# Refining a minibinder against a MEKHLA domain-containing protein

The target is a MEKHLA domain-containing protein from an Actinomycetota bacterium: MSRVDLIKELLDSYAVRLGHELIARTGDHVEDARLLDALEAVVLAHDGAADPVFTYANEAAAALWKTTVNQLVGMPSRLSAAPEHRDARASALGAALATGVVLDYSGERQALDGSRFVIHNATLWTFVNGPGQAATFIDWSPAAV

The starting design is an 89-residue minibinder: MSYRERIEKLKRELKKLRRAFERLLKKETDRSARYDIEEQISILRNLYRAATAALEDPGDANFNLDEVEAVLRDLERIYRKHARKLRRQ

Predicted complex (target, then binder):
Amino acid sequence: MSRVDLIKELLDSYAVRLGHELIARTGDHVEDARLLDALEAVVLAHDGAADPVFTYANEAAAALWKTTVNQLVGMPSRLSAAPEHRDARASALGAALATGVVLDYSGERQALDGSRFVIHNATLWTFVNGPGQAATFIDWSPAAV
Amino acid sequence: MSYRERIEKLKRELKKLRRAFERLLKKETDRSARYDIEEQISILRNLYRAATAALEDPGDANFNLDEVEAVLRDLERIYRKHARKLRRQ
């Protein structure tokens, strides 16, 4: 699946699952991808494998995880969370797989510099046409040290 | 047990486990453990909502009862882990 095709599926599946658009689409898939890349909300997707790897991340995601988009894409998605939270995270992915969507989701994550934060009011959704899941959120707070 | 009866039973189990996690949360003082417990509560609320919708629309292709039951069993295991850890304190 090309990058543009992946982003189109991410956007289409969000619209199907949530009943509204994640972004104001332009009619131009290349421009829509640029808008998603620059969106203020964090957006991530993974391939839905047994040990999923990230297939998409926008700039907001890279900033929050203290890394680059190129480092996130291809990384095992479990590494976005501290080891003690990976079972809980896996159950959330399973819930989204089992029902298509998880709303108002929260969980502790760990950036690549070791800093911890809690995501709030996240939406997880499962792709309609192909394997994969995505997540989006705008709200997060630093975890206490 | 019929499909509808299985979902009704699942809803009762989901609610029971969510309330159990809520009781643990009241006792837990470690902030990382509290975040983890809150995560489970949010998942259980989502599964309960999805199960309710499935009773209203039995043809909902998005709801996979076997998979939701499997997630519930995983959450029960996570609950026991948290409960054991707290008792040792």
């Amino acid at each position: 699946m090309s990058r543009v095709d992946l982003i189109k599926e991410l956007l289409d599946s969000y619209a199907v699952r949530l009943g509204h658009e994640l972004i104001a689409r332009t009619g131009d898939h290349v421009e829509d991808a640029r808008l998603l890349d620059a969106l203020e909300a964090v957006v991530l997707a993974h391939d839905g494998a047994a040990d999923p790897v990230f297939t998409y991340a926008n700039e907001a995601a890279a900033a929050l995880w203290k890394t680059t988009v190129n480092q996130l894409v291809g990384m095992p998605s479990r590494l976005s969370a501290a080891p003690e939270h990976r079972d809980a995270r896996a159950s959330a992915l399973g819930a989204a797989l089992a029902t298509g969507v998880v709303l108002d989701y929260s969980g502790e994550r760990q950036a690549l510099d070791g800093s911890r934060f809690v995501i709030h009011n996240a939406t997880l959704w499962t792709f309609v046409n192909g394997p994969g899941q995505a997540a989006t959120f705008i709200d997060w707070s630093p975890a206490a040290v | 047990m019929s499909y509808r009866e299985r979902i009704e039973k699942l809803k009762r189990e989901l609610k029971k486990l969510r309330r159990a996690f809520e009781r643990l949360l009241k006792k837990e003082t470690d902030r990382s453990a509290r975040y983890d417990i809150e995560e489970q509560i949010s998942i259980l609320r989502n599964l309960y909502r999805a199960a309710t919708a499935a009773l209203e629309d039995p043809g909902d292709a998005n709801f996979n009862l076997d998979e939701v039951e499997a997630v519930l069993r995983d959450l029960e295991r996570i609950y026991r882990k948290h409960a054991r850890k707290l008792r040792r304190q």

The site combines an alanine-rich helical surface of the target, from E84 to T99, with the neighboring strand region from V101 to R109. The binder's helix 2 lies against both, while its helix 3 and the preceding loop add contacts along the helical surface.

All structures and binding effects here are predictions from computer-generated interfaces, with nothing measured. Each step changes the baseline, the best design so far, and is compared with it. Changes always refer to binder residues.

## Step 1: R31E and Q40E

Together, R31E and Q40E come out behind in the prediction. On helix 2, binder R31 rests against target A144, which E31 only grazes, while position 40 stays against target A88. The looser contact or a charge beside that nonpolar alanine could be responsible. Neither change is kept.

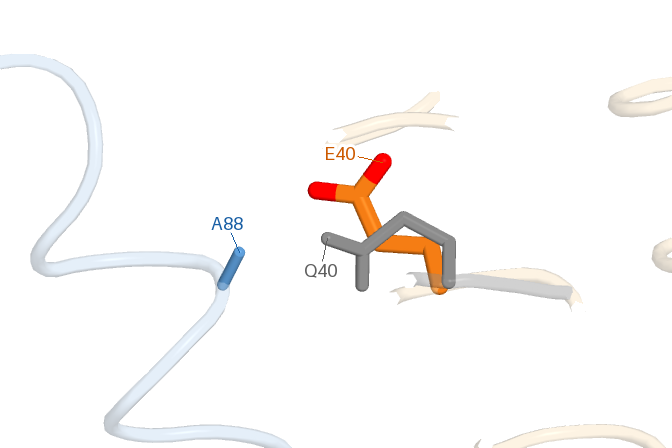
Q40E beside target A88, with the old side chain gray, the new one orange and the target blue. The close-ups each come from a single predicted structure, whose polar contacts are dashed; the text counts only contacts that most of the models share.

## Step 2: R31W and F63Y

R31W with F63Y leaves the prediction about level, so the baseline stays. W31 loses target A144, and loop residue 63 trades its contact with target T99 for a faint one with A98. The binder shifts, giving up hydrogen bonds to target H85 while its E39 gains a salt bridge to target R89. These effects may offset each other.

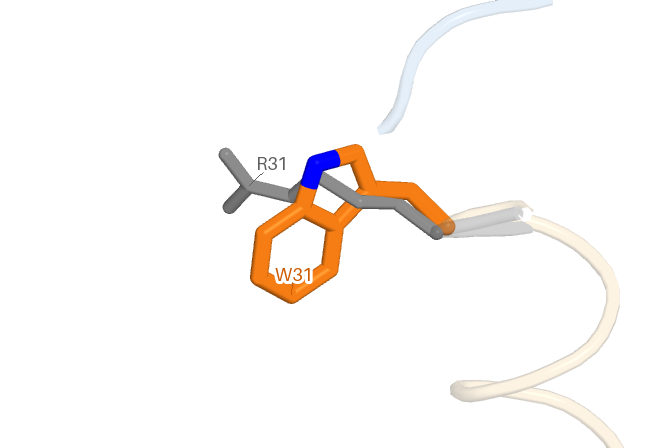
R31W, with the old binder laid onto the new pose and no target residue near enough to draw.

## Step 3: L75F and R77F

L75F and R77F, both on helix 3, bring a predicted loss and are dropped. Binder L75 only brushes target S91, whereas F75 presses against target A92, and binder I43 loses its contact with S91. Position 77 has no lasting contact in either form. Crowding by the ring at 75 is plausible, though this pair cannot establish it.

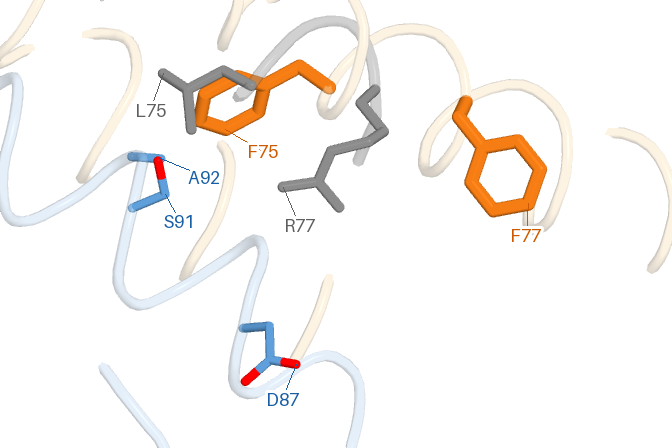
L75F and R77F, shown with target D87, S91 and A92.

## Step 4: S42Y and R49K

With S42Y and R49K on helix 2, the design is expected to be a much weaker binder. Binder S42 skims target residues 104 to 106, while Y42 hydrogen-bonds to the backbone of target L103 and D104. However, binder I43 and N46 lose packing against target S91 and L103, respectively, and K49 lacks the arginine's faint touch on L103. New hydrogen bonds may not repay disturbed packing. The baseline stands.

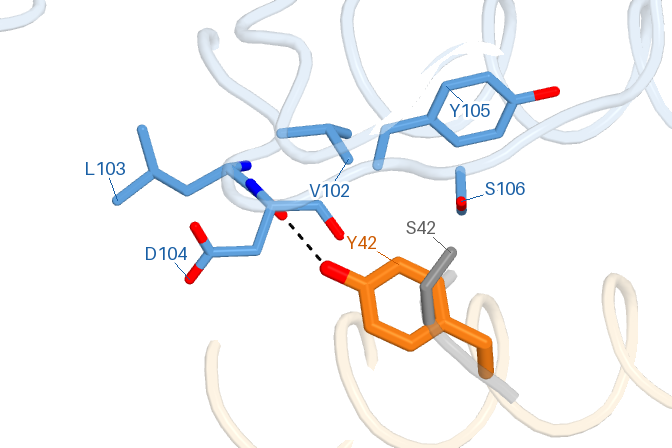
S42Y alongside target residues V102 through S106.

## Step 5: N46S

N46S comes out ahead in the prediction. On helix 2, serine keeps the asparagine's contact with target V102 and its hydrogen bond to the backbone of target L103, though it gives up packing against that leucine. Elsewhere, binder S42 settles against target Y105, and binder S32 and Y35 gain hydrogen bonds to target E84 and the A144 backbone, respectively.

A shorter side chain making the same bond may let the whole helix seat better. N46S joins the baseline.

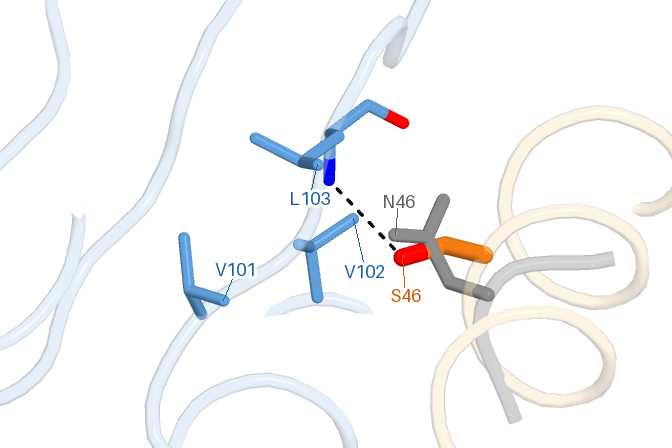
N46S with target V101, V102 and L103.

## Step 6: Y35R and E38K

Y35R plus E38K is predicted to destabilize the complex greatly. On helix 2, binder Y35 lies against target E108, V118 and A143 and hydrogen-bonds to the A144 backbone. Arginine keeps V118 and forms a salt bridge with E108, but loses the rest. Position 38 loses its light touch on target S106, and binder S42 loses its contacts with target Y105 and S106. A salt bridge may be a poor substitute for the ring's broad surface, though Y35R is not tried alone. Both changes are discarded.

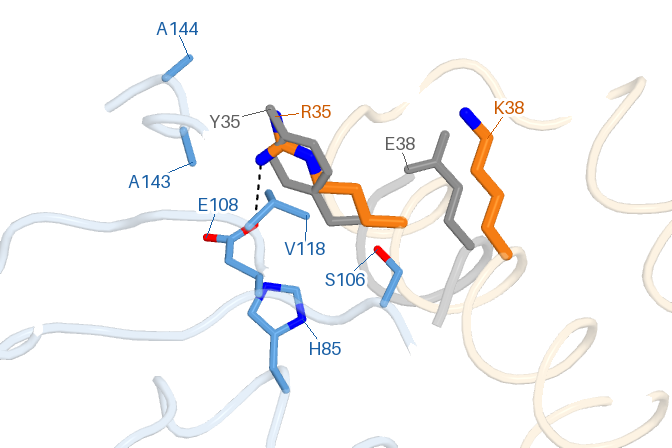
Y35R and E38K, with target residues including S106, E108, V118, A143 and A144.

## Step 7: E39L

E39L produces a large predicted loss. From helix 2, binder E39 touches target A88, Y105, S106 and G107, hydrogen-bonds to Y105 and forms a salt bridge with R109. Leucine retains only the packing against A88 and Y105, and binder Y35 also loses its hold on target A143 and A144. This spot appears to need a carboxylate to satisfy its polar partners, so E39 stays.

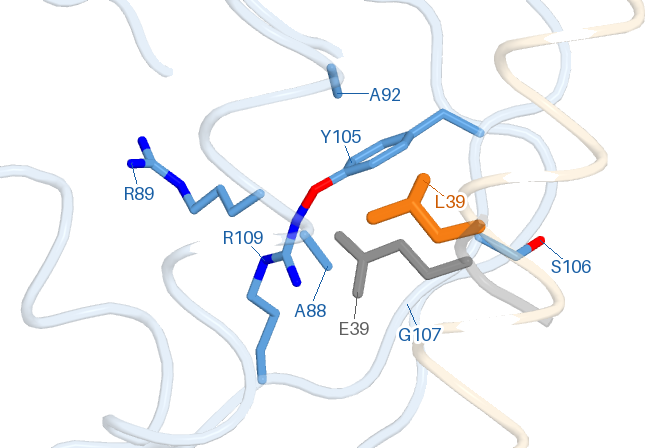
E39L among target residues including A88, Y105, S106, G107 and R109.

## Step 8: R31P

R31P makes little difference to the prediction and is not adopted. Proline rests against target A144 just as arginine does, suggesting that this contact needs neither a long side chain nor a positive charge.

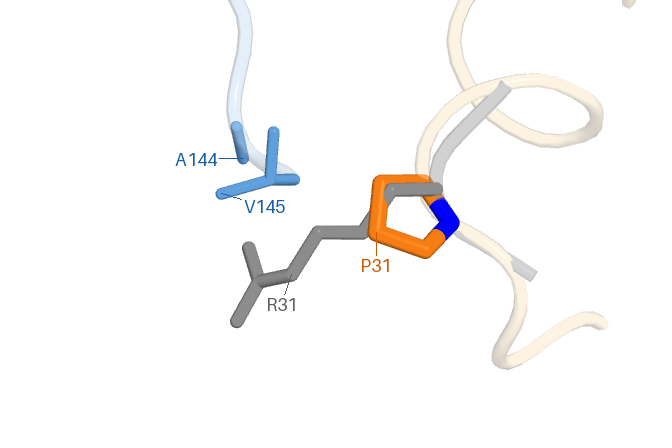
R31P next to target A144 and V145.

## Step 9: R49K

On its own, R49K comes out about even in the prediction. In the current baseline, binder R49 forms a salt bridge with target D104, and lysine preserves it. This points toward S42Y as the trouble in step 4, although the baseline has since changed. R49 remains.

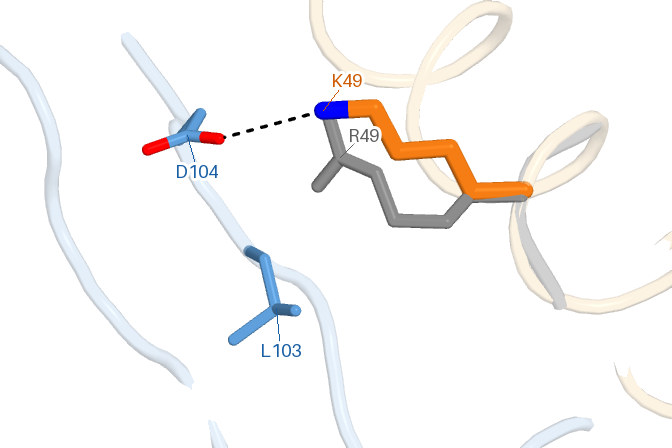
R49K with target L103 and D104.

## Step 10: F21M and Q40I

F21M and Q40I together are predicted to stabilize the complex. Position 21, on helix 1, makes no consistent target contact before or after. Isoleucine at 40 meets target A88 as glutamine does, but offers a nonpolar surface suited to the alanine's methyl group. On helix 3, binder V71 and L75 now sit against target S91, and binder I78 reaches target A88.

Better nonpolar packing may explain the gain, but an indirect effect of M21 cannot be excluded. Both changes enter the baseline.

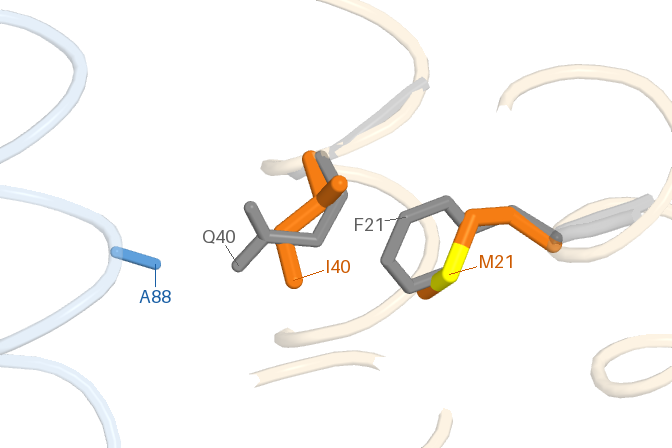
Q40I and F21M, shown with target A88.

## Step 11: E38I and I43M

The combination of E38I and I43M is expected to be a weaker binder. Position 38 still only skims target S106. Methionine at 43, on helix 2, keeps the isoleucine's contacts with target S91, A92 and Y105 and adds A88. Meanwhile, binder V71 loses target S91, and binder S32 loses its hydrogen bond to target H85. The longer side chain may gain reach at the expense of the overall fit. The pair is dropped.

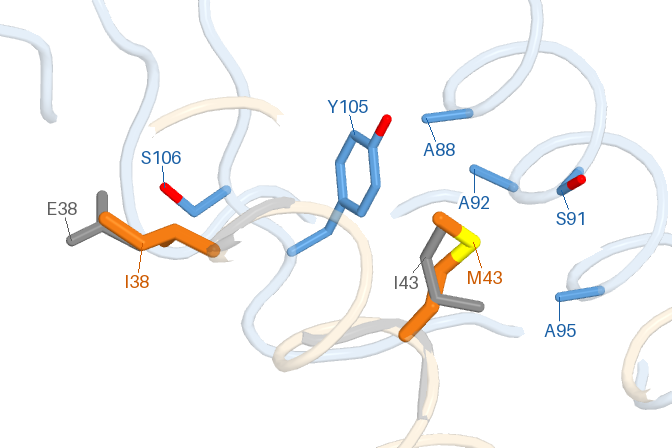
I43M and E38I with target A88, S91, A92, A95, Y105 and S106.

## Step 12: V68K

V68K falls far behind in the prediction. On helix 3, valine lightly touches target A98 and T99, while lysine lies against target A95 and hydrogen-bonds to its backbone. Across the interface, binder S32 loses its hydrogen bonds to target E84 and H85, and binder D36 loses packing against H85. Fitting a long, charged side chain against this largely nonpolar surface may unsettle distant contacts. V68 is retained.

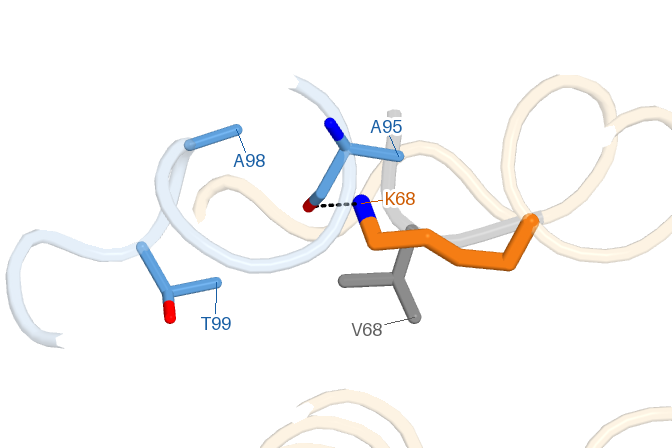
V68K near target A95, A98 and T99.

## Step 13: I43V

I43V yields no clear predicted gain or loss. The smaller valine gives up target S91 but keeps A92 and Y105, which suggests that a compact, branched side chain covering those residues is enough. The baseline keeps I43.

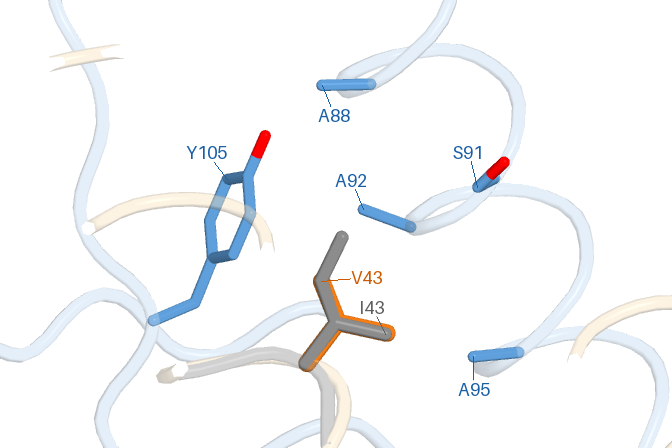
I43V among target A88, S91, A92, A95 and Y105.

## Step 14: L75F

L75F alone is predicted to destabilize the complex severely. Binder L75 sits against target S91, whereas phenylalanine meets target A92 and the binder shifts. Its D36 and E39 gain salt bridges to target R89, but hydrogen bonds from its S32 and D36 to the target's E84 and H85 region disappear. Together with step 3, this suggests that the ring is too bulky here. L75 stays.

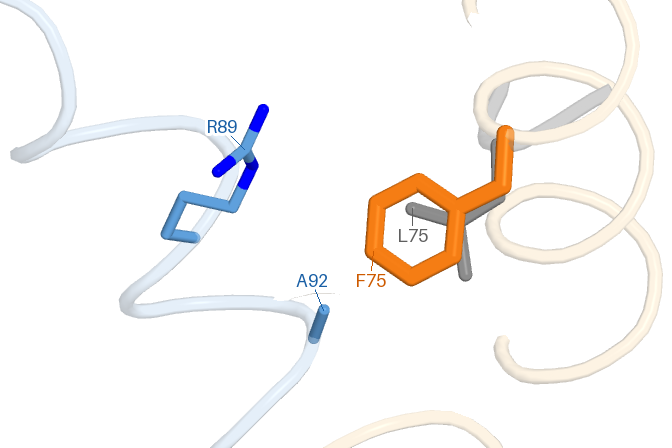
L75F with target R89 and A92, the old binder laid onto the new pose.

## Step 15: E38K and R49E

E38K with R49E leaves predicted binding about the same. K38 loses a faint contact with target S106, and E49 gives up both the arginine's packing against target L103 and its salt bridge with D104. The contacts do not explain why this costs so little, but that bridge appears dispensable. The baseline is unchanged.

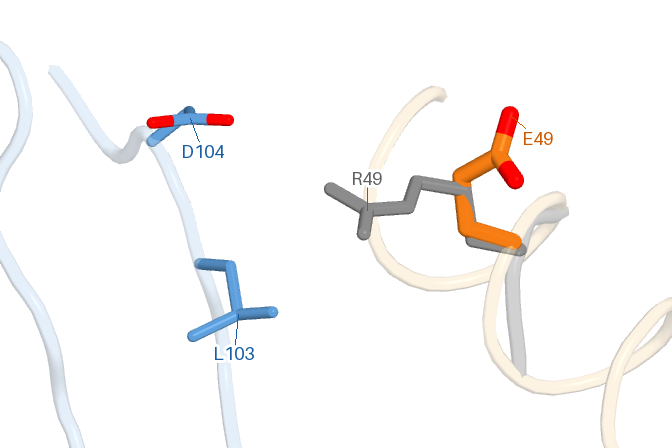
R49E with target L103 and D104.

## Step 16: D36W

D36W brings a predicted loss. On helix 2, aspartate both touches and hydrogen-bonds to target H85. Tryptophan still touches it but bonds to target D87 instead. Binder N64, V71 and I78 lose packing against target A98, S91 and A88, respectively, so the large ring may disturb the seating of helix 3. D36 is kept.

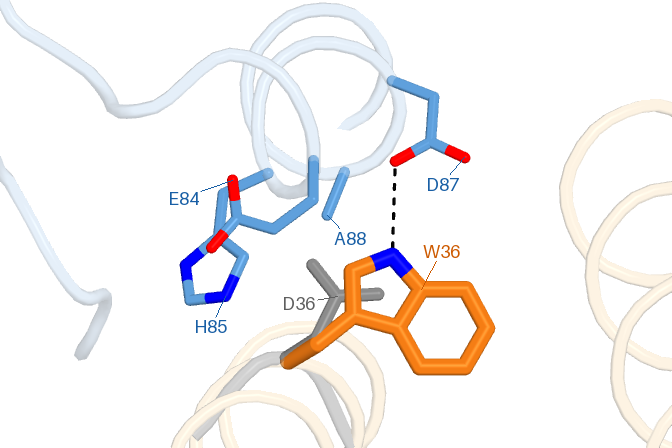
D36W beside target E84, H85, D87 and A88.

## Step 17: E38R

E38R comes out roughly level in the prediction and is not carried forward. Arginine, like glutamate, only grazes target S106, and binder I78 loses its contact with target A88. Charge seems to matter little at this marginal position.

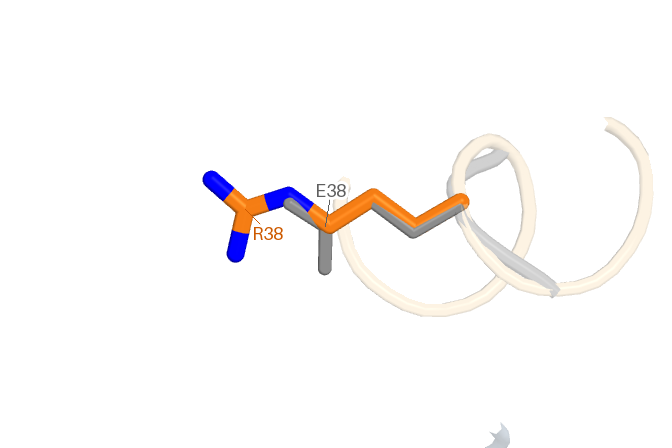
E38R, with no target residue close enough to draw.

## The final design

The best design carries F21M, Q40I and N46S: MSYRERIEKLKRELKKLRRAMERLLKKETDRSARYDIEEIISILRSLYRAATAALEDPGDANFNLDEVEAVLRDLERIYRKHARKLRRQ

It is expected to be a much stronger binder than the starting design, and its interface is modelled with confidence.

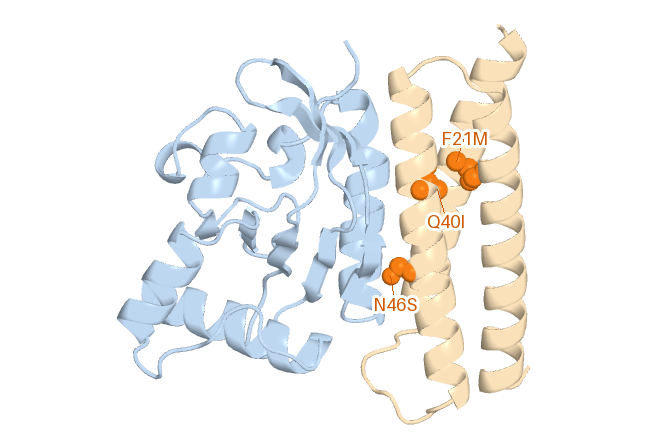
The whole final complex, with the target pale blue, the binder pale orange and the side chains changed by F21M, Q40I and N46S as orange spheres.

## What this target wants from a binder

The predictions favor an interface carried by binder helix 2. The clearest preference is for glutamate at 39, paired with target Y105 and R109. Tyrosine at 35 also appears valuable against target E108, V118 and A143, though that evidence comes from a paired change. Along the target's strand, small polar side chains suit binder position 46 and probably 42, where serines bond to the target backbone. Binder S32 and D36 supply polar partners for the target's E84 and H85 region.

Against the target's alanine-rich helix, the predictions favor moderately sized nonpolar side chains on the binder: isoleucine at 40 (tried only alongside M21), isoleucine or valine at 43, valine at 68 and leucine at 75. Binder positions 38 and 49 appear tolerant of either charge, and 31 accepts proline.

The predictions argue against leucine at 39, lysine at 68 and aromatic bulk at 36, 75 and probably 42. Several of these create new contacts yet come out behind, so a new contact seems most useful when the rest of the interface stays seated.